# Designing a minibinder against archaeal RNase P component 2

A tryptophan, flanked in sequence by an arginine and a glutamate, sits on a helix at the site we are examining. It belongs to our target, archaeal RNase P component 2, part of the enzyme that trims precursor tRNAs.

Here is the target: MGVKEFRHRYIVFEIDAPRAIERWELIKEFQRRASQMGLDQSDEIRPWLTAFQTNRGILRCSHCDKDKAIELLTSISEVGDDRVKISISTITTSGTIRKAKESL

And here is the starting binder, 73 residues long: MSRLSRREIIRRFESAIEYVRRNLPNFDSKEREFYEKMYRRLVNSGDDSPRDLRRMRNYAQSFLDVIEEYLQQ

Here is the predicted structure of the unmutated complex.
């Protein structure tokens, strides 16, 4: 029997927005979009958000779900009660949180 | 894998809210208010559809994730 490890991907993303975006605003929209896409069944696609001092964050997912996680992130175009228009793009992906944090 | 009942999701929210109150006085007040609002919606909604219960479970889990991030600071 071989060693079994979960393989994670850490997607570093950036938000282009006319104002600072709060973490809960993004989480709310992320959950709404995940539900719309039928992707809310798995705990593996959950945001791991750092502080949004610079409108950047890190999303952890399983390596198998990287493309779906990117699709989910980039599909978000509005957040907040004021429905501010945003654009999310990925900067890089890595297999470790340490490497991902270097890109914040 | 088990389905979470409305009662179980409520219990998770209540535990997280109490933990923050007791242990994280520096938790951001607007962020706390957001999660408390989600909790109140869950408690007040009556019987929820499976879709709504999944959403509320995911909010409860994100609350726990945020708490864990505070603990790592």
């Amino acid at each position: 029997m071989g060693v079994k490890e979960f393989r994670h991907r850490y997607i570093v993303f950036e938000i282009d927005a006319p104002r600072a975006i709060e973490r809960w605003e993004l989480i709310k929209e992320f959950q709404r979009r995940a539900s719309q896409m039928g992707l809310d069944q798995s705990d593996e696609i959950r945001p791991w958000l750092t502080a949004f001092q610079t409108n950047r964050g890190i999303l952890r997912c399983s390596h198998c779900d990287k493309d779906k996680a990117i699709e989910l992130l980039t599909s978000i175009s509005e957040v907040g009660d004021d429905r501010v228009k945003i654009s999310i793009s990925t900067i890089t992906t890595s297999g470790t949180i340490r490497k991902a944090k270097e890109s914040l | 894998m088990s389905r979470l009942s409305r009662r179980e999701i409520i219990r998770r929210f209540e535990s997280a809210i109490e933990y923050v109150r007791r242990n994280l006085p520096n938790f951001d007040s607007k962020e706390r208010e957001f999660y408390e609002k989600m909790y109140r919606r869950l408690v007040n909604s009556g019987d929820d559809s499976p879709r709504d219960l999944r959403r509320m479970r995911n909010y409860a889990q994100s609350f726990l994730d945020v708490i864990e991030e505070y603990l790592q600071q």

All structures and binding outcomes here are computational predictions, not measurements. The binder's helix 2 lays E31 and F34 against that tryptophan, target W24, while helix 3 runs past target Q31. Binder carboxylates pair with target R23 and R46. Each candidate makes swaps in the baseline, our best binder so far, and is compared with it.

1. We begin with Y35->L + Q72->N. Y35, on helix 2, grazes target I27, and Q72, on helix 3, has no lasting contact. The candidate ranks far lower, and the calculation cannot place it reliably. Such sparse contacts don't explain the drop, though the tyrosine may support the binder's own fold.

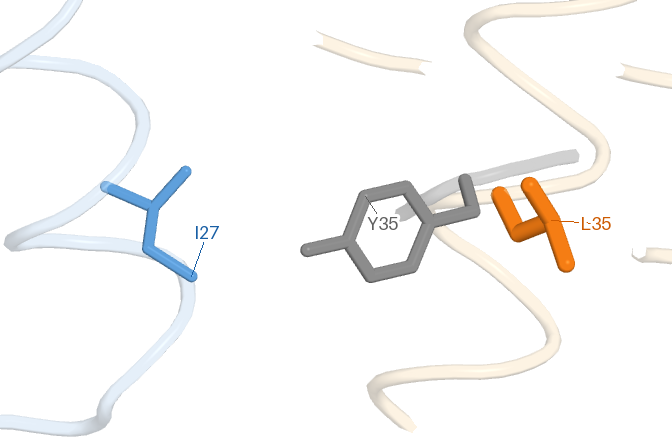
Y35->L near target I27, overlaid on the baseline pose, with the old side chain gray, the new one orange and the target blue. Dashes in these pictures mark polar contacts in a single prediction; the description keeps to bonds found in a majority of the models.

2. R54->E + R57->M + D65->F changes helix 3, where R54 leans on target Q41, R57 brushes target D40, and D65 forms a salt bridge with target R46. The set is predicted to be deleterious, leaving the pose uncertain. Removing charges that complement the target's is a plausible cause.

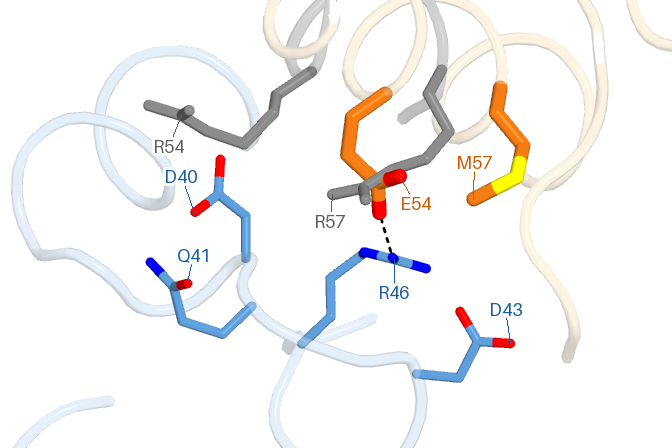
R54->E + R57->M beside target D40, Q41, D43 and R46.

3. Now take E31->Q + Y70->E. E31 pairs with target R23 and rests against target W24, while Y70 only skims that arginine. The calculation disfavors this candidate and settles on no clear placement. Glutamine keeps glutamate's shape without its charge, so the salt bridge may be what is missed.

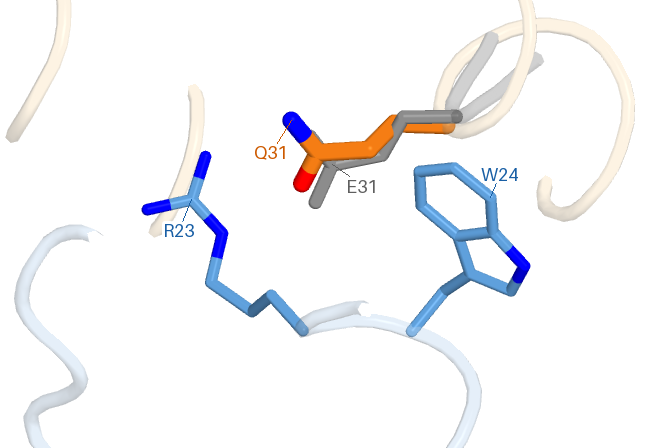
E31->Q overlaid on the baseline pose, with target R23 and W24.

4. In Y35->I + R57->H + N58->D, the first two residues lightly touch target I27 and D40, respectively, and N58 lies against target Q31. The ranking falls sharply, with no dependable pose. The new aspartate might repel target D40, or losing Y35 may again be costly.

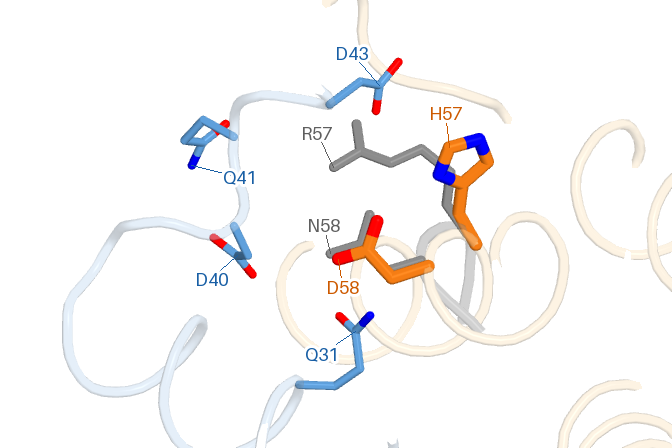
N58->D + R57->H overlaid on the baseline pose, near target Q31, D40 and Q41.

5. S2->A + D28->S + R55->L alters two loop residues and one on helix 3, none in steady contact with the target. This candidate ranks far higher and becomes the baseline. L55 now nestles against target Q31. Elsewhere, binder K30 gains a salt bridge to target E22, E31 presses against target R23, and Y59 hydrogen-bonds to the backbone of target K28. Leucine plausibly suits this arginine- and lysine-bearing helix better than another positive charge, but the loop swaps may share the credit.

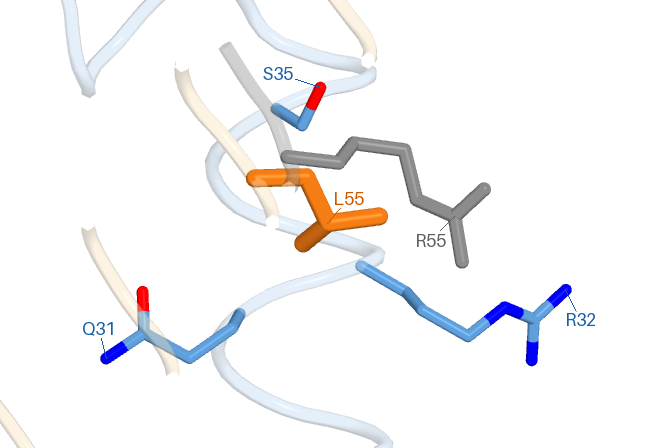
R55->L with target Q31, R32 and S35.

6. Consider E33->R + V66->G. E33, on helix 2, has no regular target partner, and V66, on helix 3, sits against target R23. The pair is strongly disfavored. The binder shifts, G66 hardly reaches the arginine, and the salt bridges from K30 and E31 disappear, despite new hydrogen bonds to target E22, W48 and the D40 backbone. Glycine probably removes useful packing and loosens the helix.

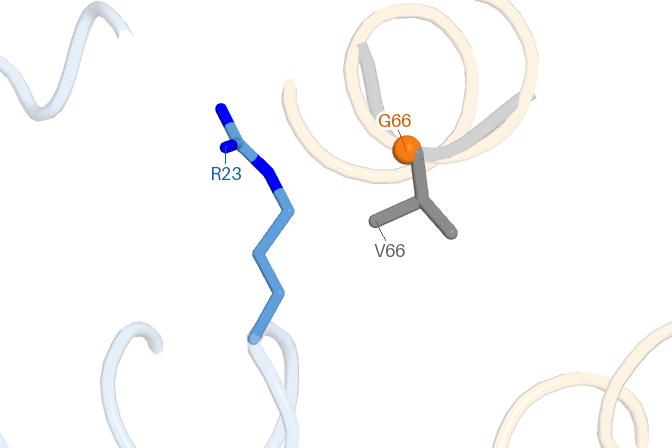
V66->G near target R23, with the old binder overlaid on the new pose.

7. E31->H + F34->Y + R54->K involves three interface residues. E31 meets target R23 and W24, F34 covers target W24 and K28, and R54 now pairs with target D40 while touching Q41. The prediction is strongly deleterious, and no trustworthy pose emerges. Histidine likely forfeits a salt bridge, although even the conservative swaps change bulk or reach.

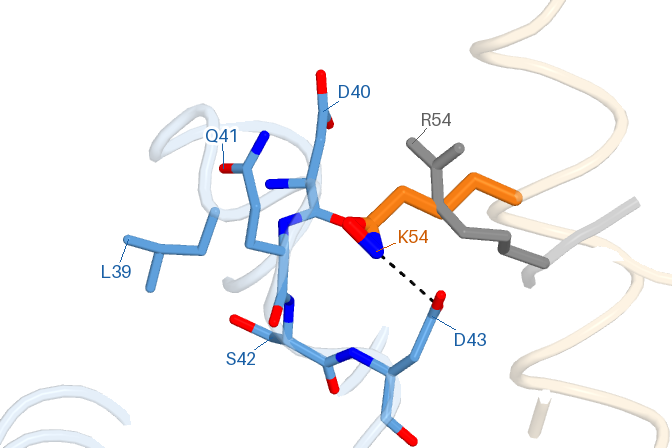
R54->K beside the target stretch from L39 to D43.

8. What about S62->D + Y70->H? On helix 3, S62 touches target I27 and hydrogen-bonds to target Q31, while Y70 grazes target R23. This one ranks far lower, its placement unresolved. A larger, charged group beside an isoleucine would be expected to fit poorly and shed water at a cost.

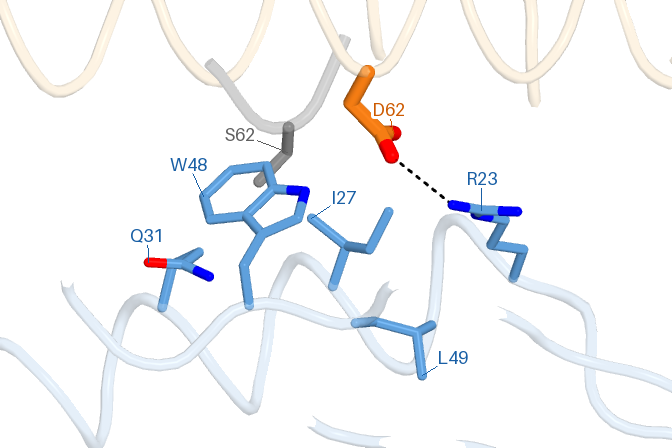
S62->D among target I27, Q31, W48 and L49.

9. E33->R + K37->S changes two helix 2 residues with no persistent target contact. The calculation favors it, and both swaps join the baseline. Neither new residue engages the target, so contacts don't explain the gain. Since E33->R also appears in candidate 6, V66->G looks the likelier culprit there.

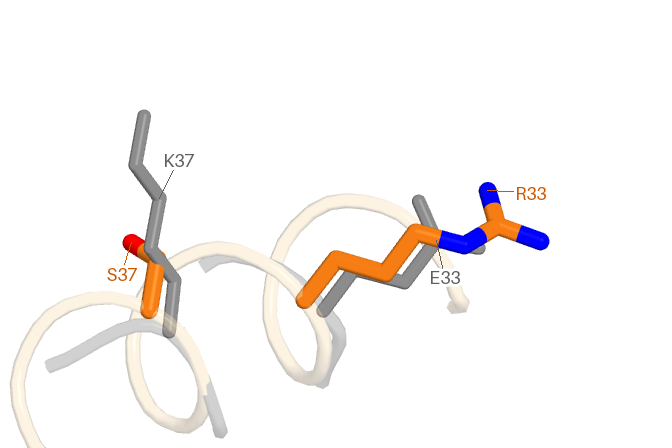
E33->R + K37->S, with no target residue near enough to draw.

10. We turn to L55->Q + Y59->N. Both residues touch target Q31, and Y59 also spans target I27 and K28, hydrogen-bonding to the latter's backbone. The candidate is heavily disfavored and cannot be positioned with confidence. Two polar amides probably cannot replace that broad nonpolar surface.

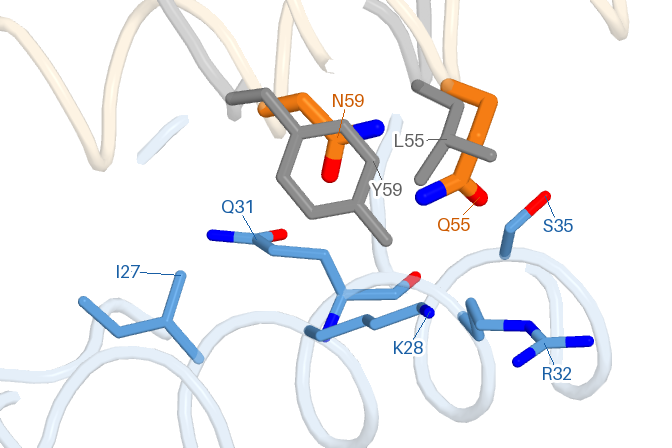
Y59->N + L55->Q overlaid on the baseline pose, with target I27, K28 and Q31.

11. In K30->R + G46->R + V66->G, K30 pairs with target E22, the binder's loop residue G46 has no stable contact, and V66 meets target R23. Together they are predicted to be highly deleterious, with no reliable pose. Arginine preserves the charge at position 30, so suspicion falls again on losing valine, though the loop may also need its glycine.

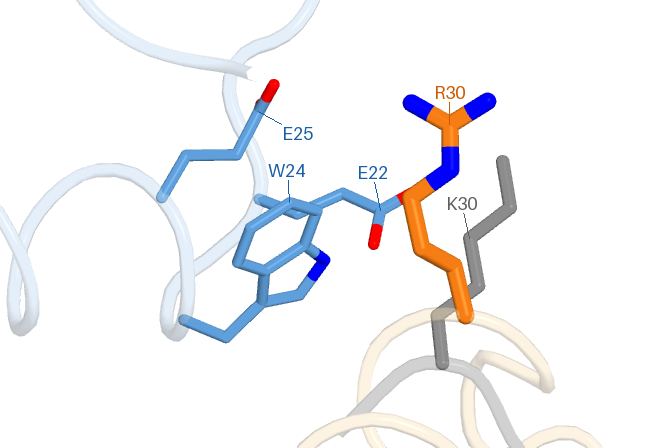
K30->R near target E22, W24 and E25.

12. Next comes L55->W + E69->I + Y70->D. L55 rests on target Q31, E69 touches target L49 and hydrogen-bonds to target T50, and Y70 brushes target R23. The result ranks far below the baseline, and its pose is unclear. Isoleucine's side chain cannot make that hydrogen bond, and tryptophan may be too bulky.

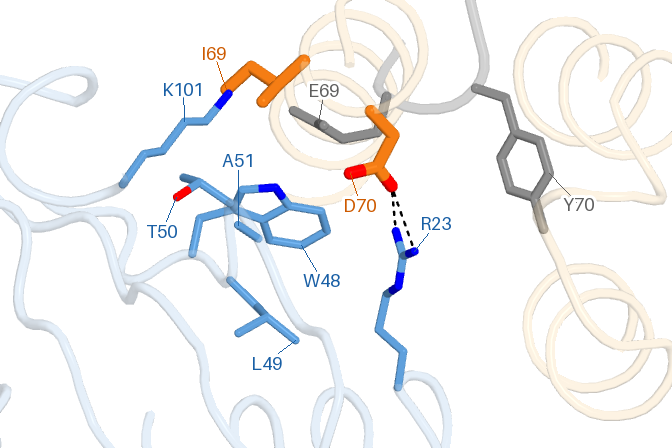
E69->I + Y70->D with target R23, L49 and T50.

13. With S29->R + Q61->R + V66->A, S29 has no steady partner, Q61 lies along target R46, and V66 abuts target R23. The calculation strongly disfavors the trio and offers no firm placement. An arginine facing target R46 could be repelled, while alanine may underfill valine's space.

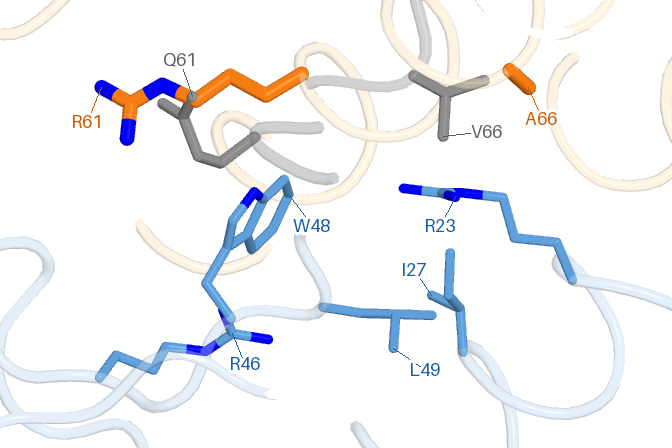
Q61->R + V66->A near target R23, R46 and W48.

14. Y59->S + E69->N replaces the ring lying across target I27, K28 and Q31, and the glutamate reaching target L49 and T50. The rank drops steeply, with no convincing pose. Both replacements are shorter and may fail to reach those partners.

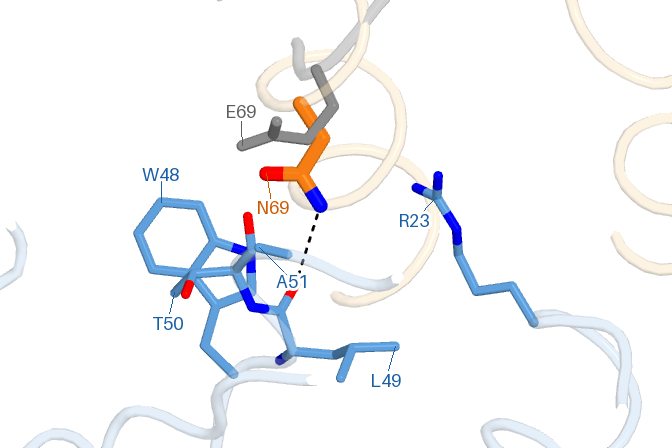
E69->N beside target R23, L49 and T50.

15. Now try K30->I + L55->E + N58->H. K30 bridges to target E22, L55 contacts target Q31, and N58 hydrogen-bonds to the backbone of target D40. These swaps are predicted to be severely deleterious, and the binder's position is uncertain. Isoleucine cannot keep the ion pair, and glutamate is probably a poor substitute for leucine's nonpolar surface.

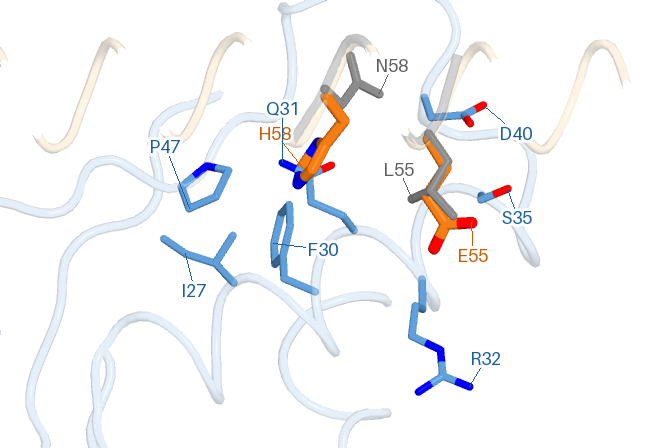
N58->H + L55->E overlaid on the baseline pose, with target Q31, S35 and D40.

16. In L55->Y + Q61->E + D65->N, L55 meets target Q31, while Q61 touches target R46 and D65 pairs with it. The candidate ranks much lower. Y55 keeps the Q31 contact and hydrogen-bonds to target S35, E61 takes over the salt bridge, and N65 rests on target W48. However, binder R57 and Y59 lose their hydrogen bonds to the target backbone, S62 leaves target I27, and R57 approaches the like-charged target R46. The local gains seem outweighed by these disturbances.

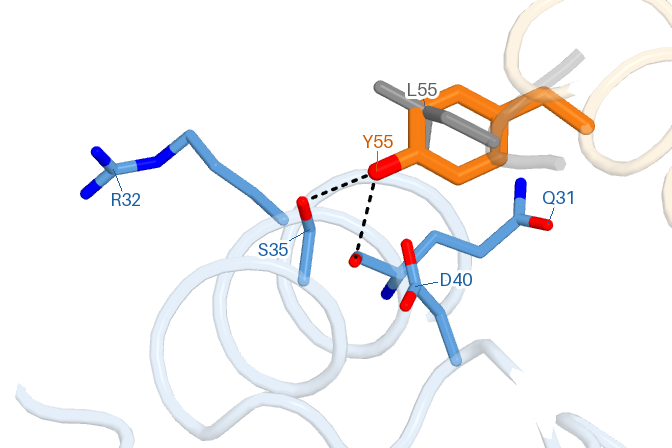
L55->Y with target Q31, R32, S35 and D40.

17. E31->G + Y59->P replaces the partner of target R23 and W24, along with the ring covering target I27, K28 and Q31. It is strongly disfavored, with no credible placement. Both swaps remove interface side chains and probably destabilize their helices too.

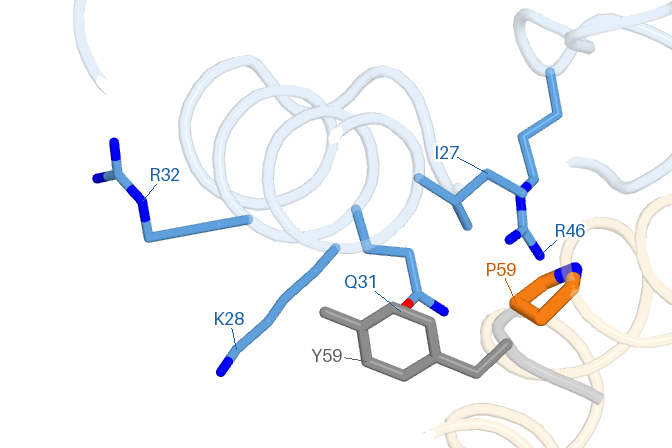
Y59->P near target I27, K28 and Q31.

The best design is therefore candidate 9, carrying S2->A + D28->S + E33->R + K37->S + R55->L. It ranks far above the start, and its interface is predicted with confidence.

Its sequence is: MARLSRREIIRRFESAIEYVRRNLPNFSSKERRFYESMYRRLVNSGDDSPRDLRLMRNYAQSFLDVIEEYLQQ

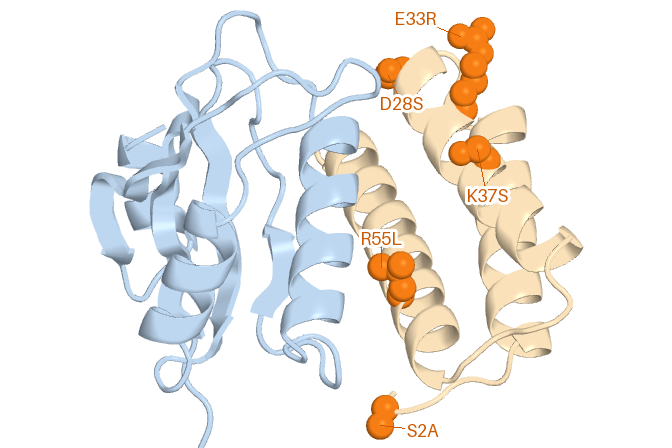
The final complex, with the target pale blue, the binder pale orange and side chains changed from the start as orange spheres.

So what does this target want? Because the swaps come in groups, preferences at single positions are inferences. On helix 2, the predictions favor positive K30 opposite target E22, negative E31 opposite target R23, and aromatic F34 over target W24 and K28. Where helix 3 meets the target helix, they favor nonpolar L55, aromatic Y59, small polar S62 and nonpolar V66. Toward the target's loops and strand, they favor polar partners: R54, R57 and N58 around target D40, Q61 and acidic D65 at target R46, and E69 reaching target T50.

The predictions argue against removing complementary charges, putting charge at binder positions 55 or 62, shrinking Y59 or V66, and introducing glycine or proline into the contact helices. They also disfavor every candidate with a large ring at position 55, even one that gains a hydrogen bond there.